Substitutions in a nanobody designed against an integrase DNA-binding domain-containing protein

The target is an integrase DNA-binding domain-containing protein from Sphingomonadales.

Target sequence, possibly a single domain of the protein: MPLKELEVRYASRRSKDYKLGDGGGLYLLVRPTGSRLWRMKYRFDGKEKLLSFGRYPEVTLAEARLRRAEAKLALARGEDPGPRAAVL

Starting nanobody, numbered sequentially rather than by an antibody scheme: QVQLQESGGGLVQAGGSLRLSCTTSGFTSSSSVISWFRQAPGEEREFVGAISWSGGNTDYADSVKGRFTISRDNAKNTFYLQMNSLKTEDTAVYYCARRLFRGLGSYLTVWGQGTQVTVSS

Structure prediction before any mutation:
Amino acid sequence: MPLKELEVRYASRRSKDYKLGDGGGLYLLVRPTGSRLWRMKYRFDGKEKLLSFGRYPEVTLAEARLRRAEAKLALARGEDPGPRAAVL
Amino acid sequence: QVQLQESGGGLVQAGGSLRLSCTTSGFTSSSSVISWFRQAPGEEREFVGAISWSGGNTDYADSVKGRFTISRDNAKNTFYLQMNSLKTEDTAVYYCARRLFRGLGSYLTVWGQGTQVTVSS
Repeated sequence: MPLKELEVRYASRRSKDYKLGDGGGLYLLVRPTGSRLWRMKYRFDGKEKLLSFGRYPEVTLAEARLRRAEAKLALARGEDPGPRAAVL
Repeated sequence: QVQLQESGGGLVQAGGSLRLSCTTSGFTSSSSVISWFRQAPGEEREFVGAISWSGGNTDYADSVKGRFTISRDNAKNTFYLQMNSLKTEDTAVYYCARRLFRGLGSYLTVWGQGTQVTVSS
């Protein structure tokens, strides 16, 4: 099920890491420190890979979903959405 | 700088259709994505769909698949959201958005002002 803002906002720390999924490989990682980190799991060239989108609340749920959309469309083009070097 | 402007909102009866436009200006990149979001009163912004800048790839939220279509007119830097078989649940302010690379690995998200869509029964 897609996350609701209240679930993200009130995701409290536990003794171990846990994840709240939003679908399409996007999830919120909640660390024991209380840090809430946006991550996206995906596959490329037969390998499972991971994107980091940054920390909630600096990166909102809407912004994380926008980044997921970008990553999914890159994958549809056959491109790895992983970190890109600046193009000069 | 880059700006986004939505238009085409209005009042429509359930089962009807409406087409929204998103006009963008400023710097563009072939790897850019234009996204549509919507926000109902008292709710957070919900992803609706996205299209690659080239127009060749799209993605949609499950709640709108088969009813909404995103397309592009390259000549005018305009993107469309065609909404068919509208439901009262589709009532919201609709926004288009894009991310701009700002250098040093950082991005800025740019939102339009929004256009109201109201679906009456």

All structures here are computed, and each change in binding reflects how a prediction model rates the mutant's interface, not a measurement.

What happens with the binder substitution Val33Ile? Val33, in the CDR1 loop, rests against Glu70 and Leu73 on a target helix.

Result: The prediction is essentially unchanged, and the starting design remains the running best. Ile33 keeps both contacts and adds target Ala69, while binder Arg99 gains a salt bridge to target Glu63. There appears to be room for one more carbon here, but little reward for it.

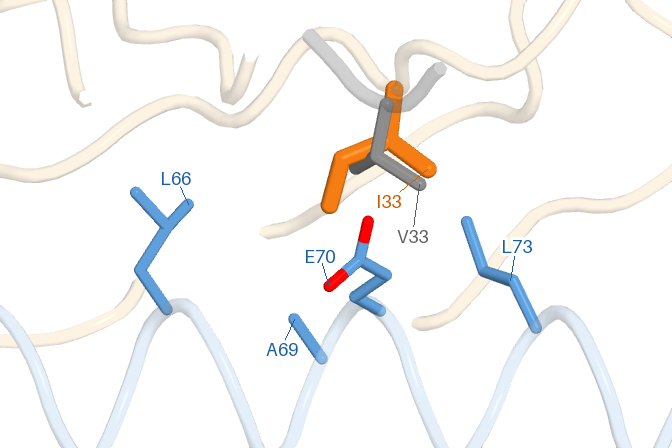
Val33Ile beside target Leu66, Ala69, Glu70 and Leu73, with the old side chain gray, the new one orange and target residues blue. Only one of the repeated predictions is pictured each time, with dashes for its possible hydrogen bonds; only those that persist from model to model count as bonds in the text.

How does a mutant combining Ser31Phe and Arg99His fare? Ser31, in CDR1, only grazes target Arg77. Arg99, in CDR3, lies against target Leu66, Arg67 and Glu70, forming a salt bridge with Glu70 despite the nearby positive charge of Arg67.

Result: This mutant scores far below the running best, and the model cannot place it reliably on the target. Histidine is shorter than arginine and mostly uncharged, so a lost salt bridge is plausible, although the bulky Phe31 could also contribute.

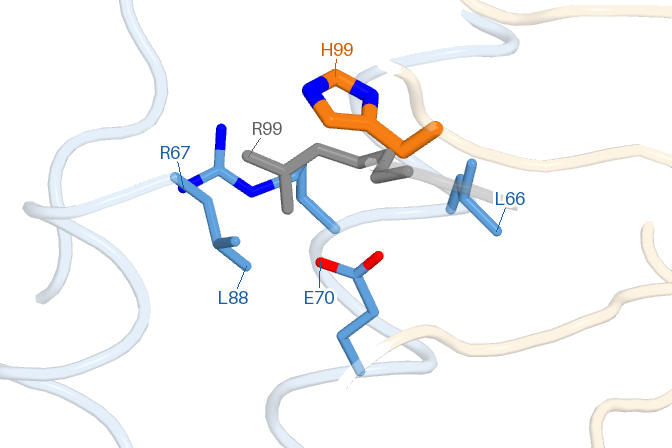
Arg99His with target Leu66, Arg67, Glu70 and Leu88.

Thr109, in the binder's CDR3, makes slight contact with target Glu63 and Leu66. What does Thr109Arg do?

Result: It is predicted to bind far more weakly, with no dependable bound arrangement. A nearby glutamate does not guarantee a useful salt bridge. The compact, branched threonine may support the base of CDR3 in a way that arginine cannot.

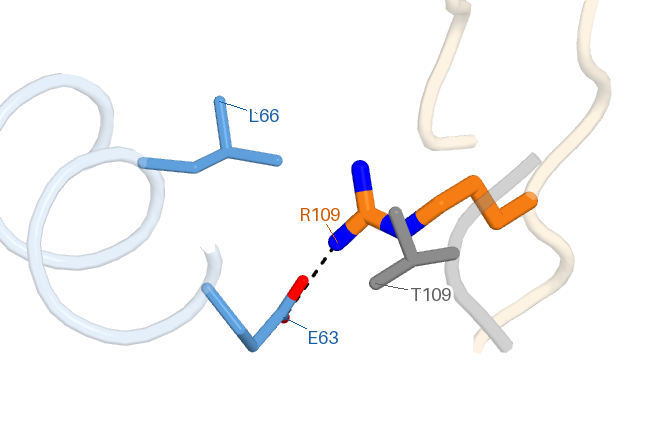
Thr109Arg near target Glu63 and Leu66.

What follows from Asn57Glu together with Arg99Gln? Asn57, in CDR2, touches target Ala76, and Arg99 holds its salt bridge to target Glu70 while lying along Leu66 and Arg67.

Result: The pair comes out behind in the prediction, and its position on the target is uncertain. Glutamine can form hydrogen bonds but has no charge to pair with Glu70. That may explain the loss, though this mutant cannot separate it from the new negative charge at binder position 57.

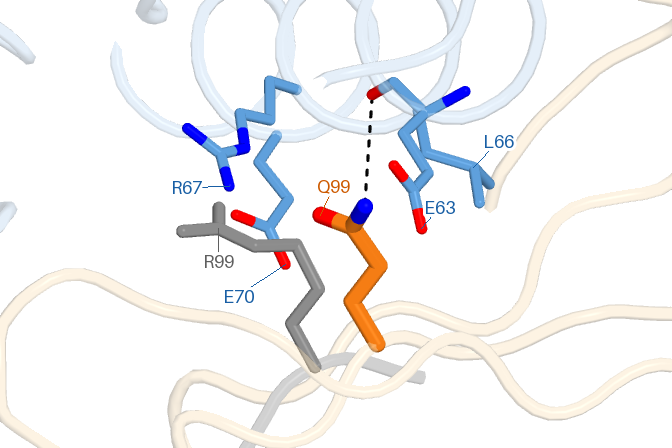
Arg99Gln with target Glu63, Leu66, Arg67 and Glu70.

Does Ser31Thr, which adds a methyl group where the binder brushes target Arg77, make a difference?

Result: The mutant scores about level with the running best and is not kept. Thr31 has no consistent contact with the target, so the extra methyl presumably finds nothing to pack against.

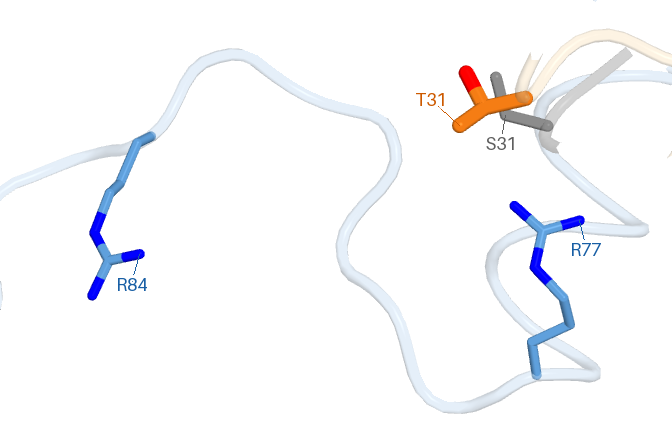
Ser31Thr near target Arg77 and Arg84.

What is the effect of two CDR3 substitutions, Arg99Asp and Phe101Lys? Arg99 pairs with target Glu70, and the ring of Phe101 sits against target Ala86.

Result: The combination is computed to be strongly unfavorable, and no reliable complex emerges. Aspartate would put a negative charge near Glu70, probably turning attraction into repulsion. The share due to Lys101 is unknown.

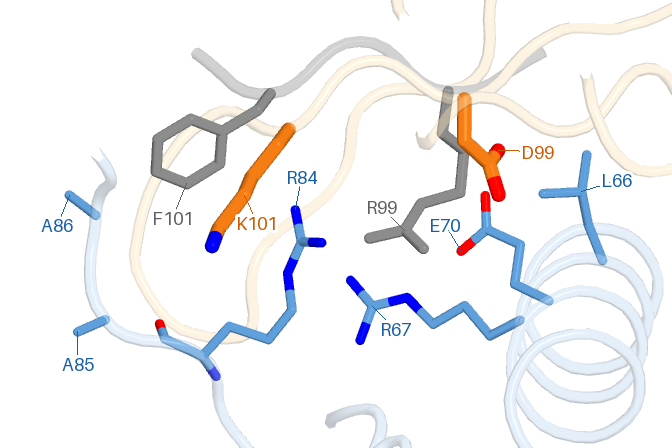
Arg99Asp and Phe101Lys laid onto the earlier design's pose, with target Leu66, Arg67, Glu70, Arg84, Ala85 and Ala86.

How does the binder respond to Phe101Ser with Ser106Arg? Phe101 contacts target Ala86, whereas Ser106, also in CDR3, has no regular partner on the target.

Result: Predicted binding stays about the same, and neither substitution is carried forward. Neither Ser101 nor Arg106 engages the target consistently. Since the ring can be removed in this mutant without evident cost, its contact with Ala86 seems dispensable.

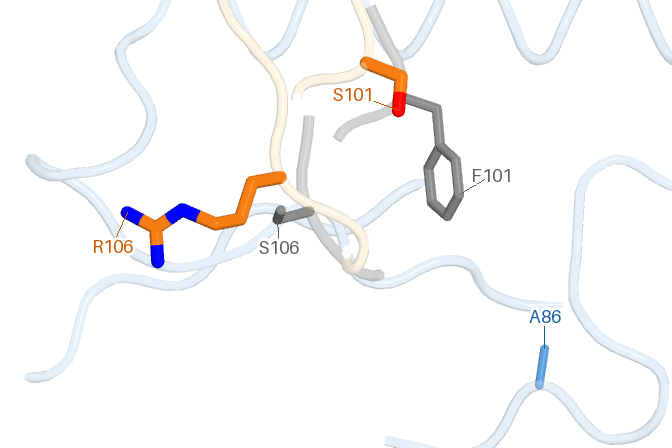
Phe101Ser and Ser106Arg with target Ala86.

What does Arg99Gln do alone, replacing the side chain that spans target Leu66, Arg67 and Glu70?

Result: The mutant is predicted to bind worse, and the model is unsure where it sits. This substitution is therefore enough to cause a loss without Asn57Glu. The likely reading, consistent with the histidine and aspartate mutants, is that arginine's reach and its salt bridge to Glu70 outweigh any repulsion from Arg67.

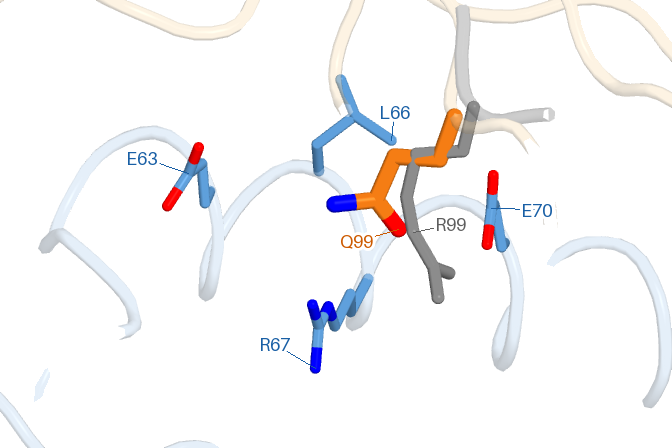
Arg99Gln among target Glu63, Leu66, Arg67 and Glu70.

Ser31Asp puts a negative charge where the binder's serine lightly touches target Arg77. How does it compare with the running best?

Result: The two come out about even, so the starting design stays. Asp31 forms a salt bridge with target Arg84, and binder Phe101 picks up target Leu88. A salt bridge at the edge of an interface may do little more than repay the cost of drawing its charges away from water.

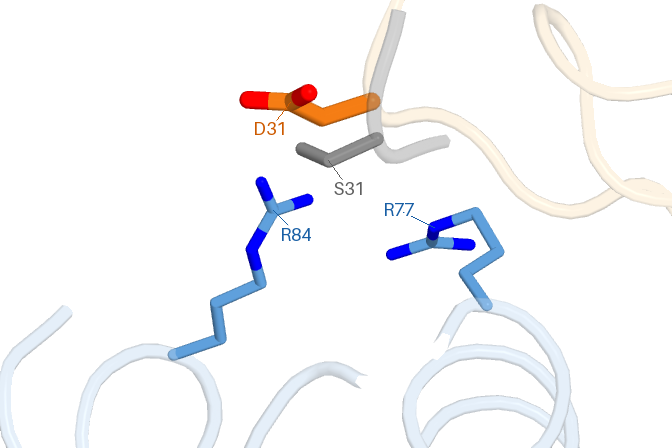
Ser31Asp with target Arg77 and Arg84.

What if CDR2 takes two larger side chains, through Ala50Ile and Asp59Trp? Ala50 scarcely reaches target Ala69 and Leu73, and Asp59 has a salt bridge to target Lys72.

Result: The change is computed to be neutral and is not adopted. Ile50 fits against target Ala69, Glu70 and Leu73, Trp59 lies on Ala69 and Lys72, and binder Tyr107 meets target Leu88. The added packing may offset the lost salt bridge, or neither may matter much.

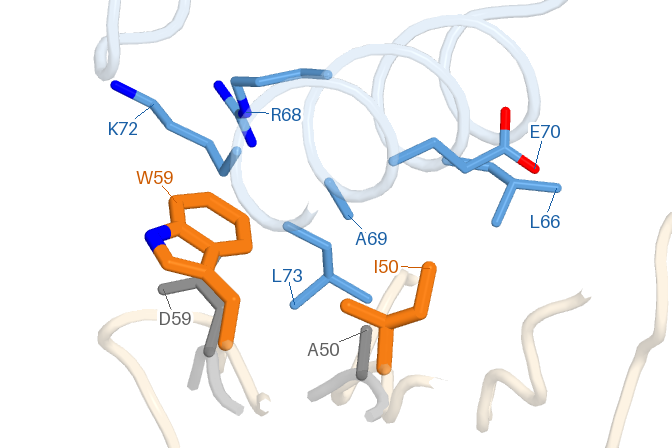
Ala50Ile and Asp59Trp with target Leu66, Arg68, Ala69, Glu70, Lys72 and Leu73.

How does Ile51Leu with Thr109Asp turn out? Both original residues make only marginal contact, Ile51 in CDR2 with target Leu73, and Thr109 with target Glu63 and Leu66.

Result: This mutant falls far behind in the prediction, without a trustworthy placement. Asp109 could repel Glu63, but arginine at the same position also scores poorly, so loss of threonine's shape better fits both cases. Leu51 may do separate damage.

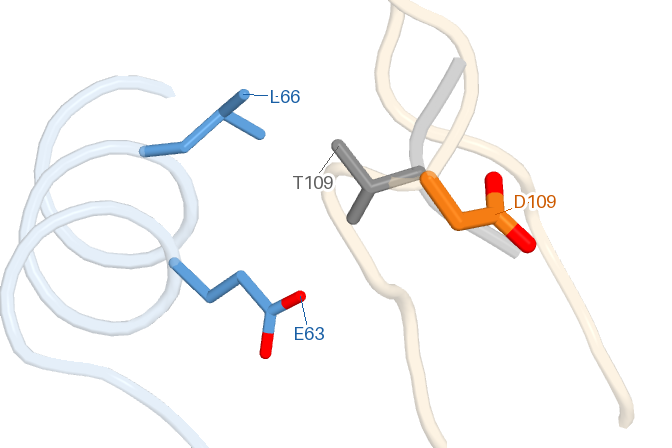
Thr109Asp laid onto the earlier design's pose, beside target Glu63 and Leu66.

What comes of Ile51Trp with Asp59Ser? Ile51 skims target Leu73, and Asp59 pairs with target Lys72.

Result: The mutant is predicted to bind much worse, and its modelled position is too uncertain to show contacts. Asp59 can be replaced without a net loss in the Ala50Ile and Asp59Trp mutant, which casts suspicion on Trp51. Its bulk may distort CDR2, though the two substitutions are not separated here.

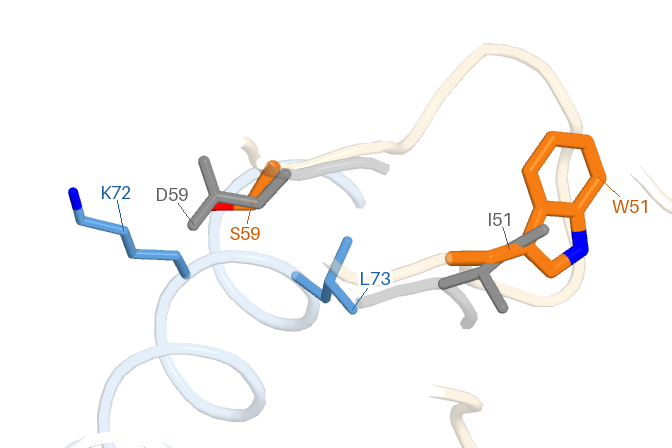
Ile51Trp and Asp59Ser near target Lys72 and Leu73.

Where does a mutant with Ser31Arg and Ala50Val stand? Ser31 is just within reach of target Arg77, as Ala50 is of target Ala69 and Leu73.

Result: It scores far above the starting design and becomes the running best. The binder shifts on the target, with Val50 settling against Leu66, Ala69 and Leu73. Arg31 forms a salt bridge to target Glu79 and touches Leu88, though it lies near the positive Arg77. In the framework, binder Glu44 gains a salt bridge to target Arg9, and Phe47 meets target Ala62 and Leu66. Binder Val33, Arg99 and Trp111 lose their packing against target Leu73, Arg67 and Ala62, respectively.

Valine plausibly suits the hydrophobic face of the helix, but the earlier mutant containing Ile50 adds similar packing without a gain. Neither substitution is tested alone, so the credit belongs to the pair.

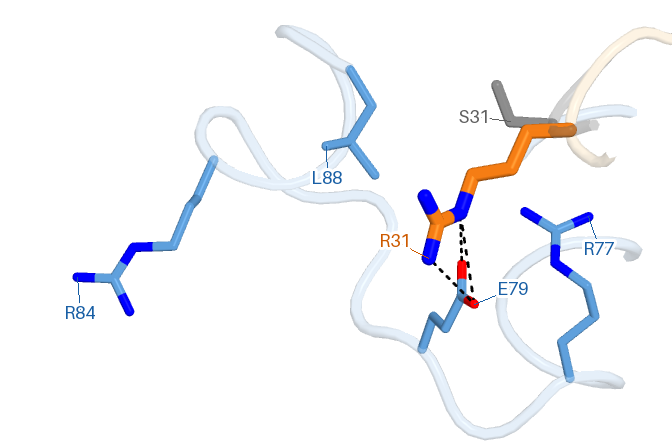
Ser31Arg with target Arg77, Glu79, Arg84 and Leu88.

With Arg31 and Val50 in place, what do Thr58Asn and Tyr107Phe do? Thr58, in CDR2, grazes target Leu73, and Tyr107, in CDR3, forms a hydrogen bond to the backbone of target Ala86.

Result: Together they are computed to be highly unfavorable, leaving no convincing bound arrangement. Phenylalanine lacks tyrosine's hydroxyl, so losing the bond to Ala86 is a reasonable explanation. An effect of Asn58 on CDR2 remains possible too.

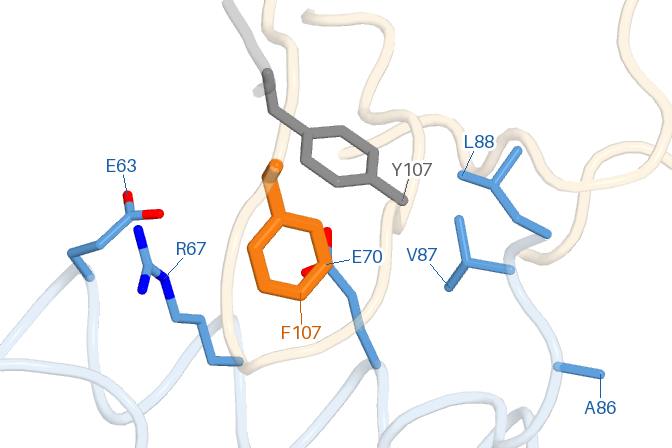
Tyr107Phe with target Glu63, Arg67, Glu70, Ala86, Val87 and Leu88.

In the running best, binder Val33 rests against target Glu70. What is the outcome of Val33Pro?

Result: The mutant is predicted to bind more tightly and takes over as the running best. The binder shifts again, and Pro33 lies against target Leu73. Framework Phe37 gains contact with target Arg65, while Glu43 forms a salt bridge with target Lys4 and Glu44 packs against the same lysine. Proline restricts the backbone and may hold CDR1 in a shape that suits this placement. Binder Arg31 moves away from target Arg77 and loses Glu79 and Leu88, so those contacts are apparently not essential.

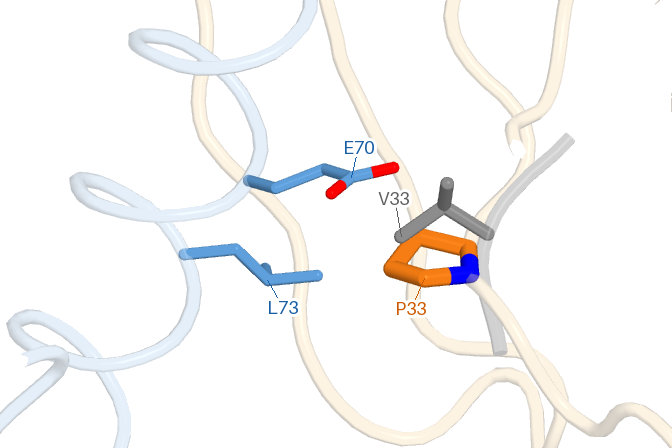
Val33Pro beside target Glu70 and Leu73.

What happens when Ser52Asp and Asp59Ser are added to the design carrying Arg31, Pro33 and Val50? In its CDR2, Ser52 lightly touches target Leu73 and Arg77, and Asp59 now only brushes target Lys72 and Leu73.

Result: The mutant scores far below the running best. Asp52 does form a salt bridge with Arg77, and Ser59 touches target Ala69, but the binder moves. Its Ser30 gains a hydrogen bond to the backbone of target Leu88, and its Ser35 and Phe37 meet target Leu66 and Ala62, respectively. Meanwhile Pro33 loses target Leu73, Phe37 loses Arg65 and Glu43 loses Lys4. These contacts arrive with Val33Pro and may be worth more than their replacements.

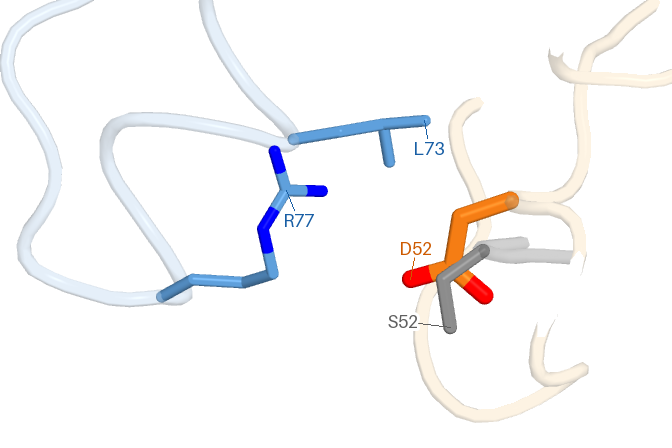
Ser52Asp with target Leu73 and Arg77.

How does Ile51Lys fare by itself, given that the binder's isoleucine has only a glancing contact with target Leu73?

Result: It is predicted to bind far more weakly. Lys51 touches Leu73 just as lightly, and the salt bridge between binder Glu43 and target Lys4 disappears. The local contacts do not explain so large a loss. This isoleucine usually points into a nanobody's core, so a structural role is likely, which would also fit the mutants containing leucine or tryptophan here.

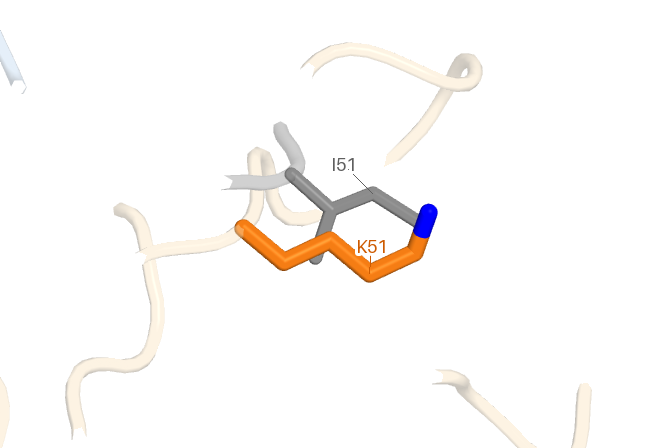
Ile51Lys, with no target residue close enough to be drawn.

Gly103, in the binder's CDR3, has no lasting contact with the target. What does stiffening the loop with Gly103Pro do?

Result: The prediction hardly moves, and the running best stands. Pro103 likewise finds no steady partner, suggesting that the loop tolerates the restriction without benefiting from it.

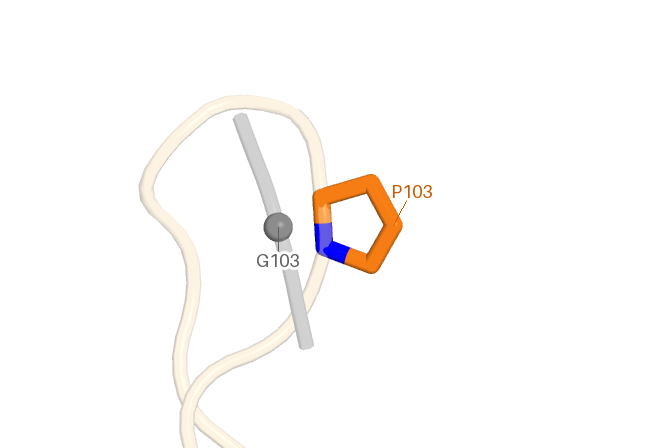
Gly103Pro, with no target residue near enough to appear.

The best design overall carries Ser31Arg, Val33Pro and Ala50Val. It is predicted to bind far better than the starting nanobody, with moderate confidence in the modelled interface.

Its sequence: QVQLQESGGGLVQAGGSLRLSCTTSGFTSSRSPISWFRQAPGEEREFVGVISWSGGNTDYADSVKGRFTISRDNAKNTFYLQMNSLKTEDTAVYYCARRLFRGLGSYLTVWGQGTQVTVSS

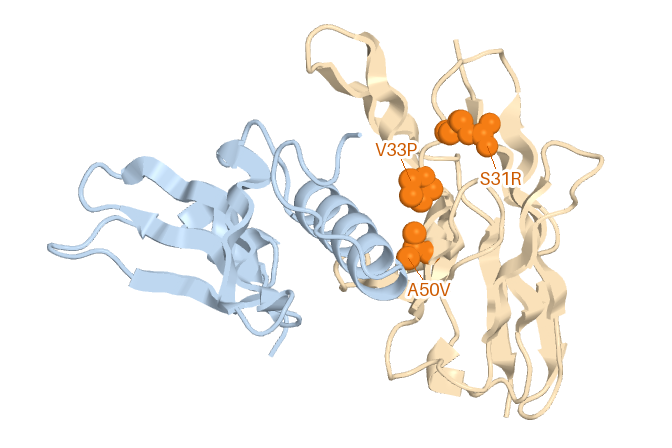
The whole final complex, with the target pale blue, the binder pale orange and the side chains of Ser31Arg, Val33Pro and Ala50Val as orange spheres.

The predictions favor a binder that covers the target's helical face from Ala62 to Arg77 with compact nonpolar side chains and framework aromatics. Binder Pro33 and Val50 meet target Leu73, Ala97 meets Leu66, Phe37 covers Arg65 and Leu66, Phe47 sits on Ala69, and Trp111 on Ala62. Among polar contacts, the best supported is the long, positive Arg99 paired with target Glu70. Around this center, binder Glu43 pairs with target Lys4, Glu44 and Arg45 form hydrogen bonds with target Glu5 and Arg65, and Asn57 rests on target Arg77. The framework contacts are modelled but untested by substitution, and Arg31 is supported only in combination with Val50.

The predictions also favor keeping binder Ile51 and Thr109, branched residues that seem to matter more than their slight contacts suggest, and probably Tyr107 with its hydroxyl. They argue against removing the charge at position 99, putting a charge at 51 or 109, or assuming that an extra salt bridge at the edge will improve the interface as a whole.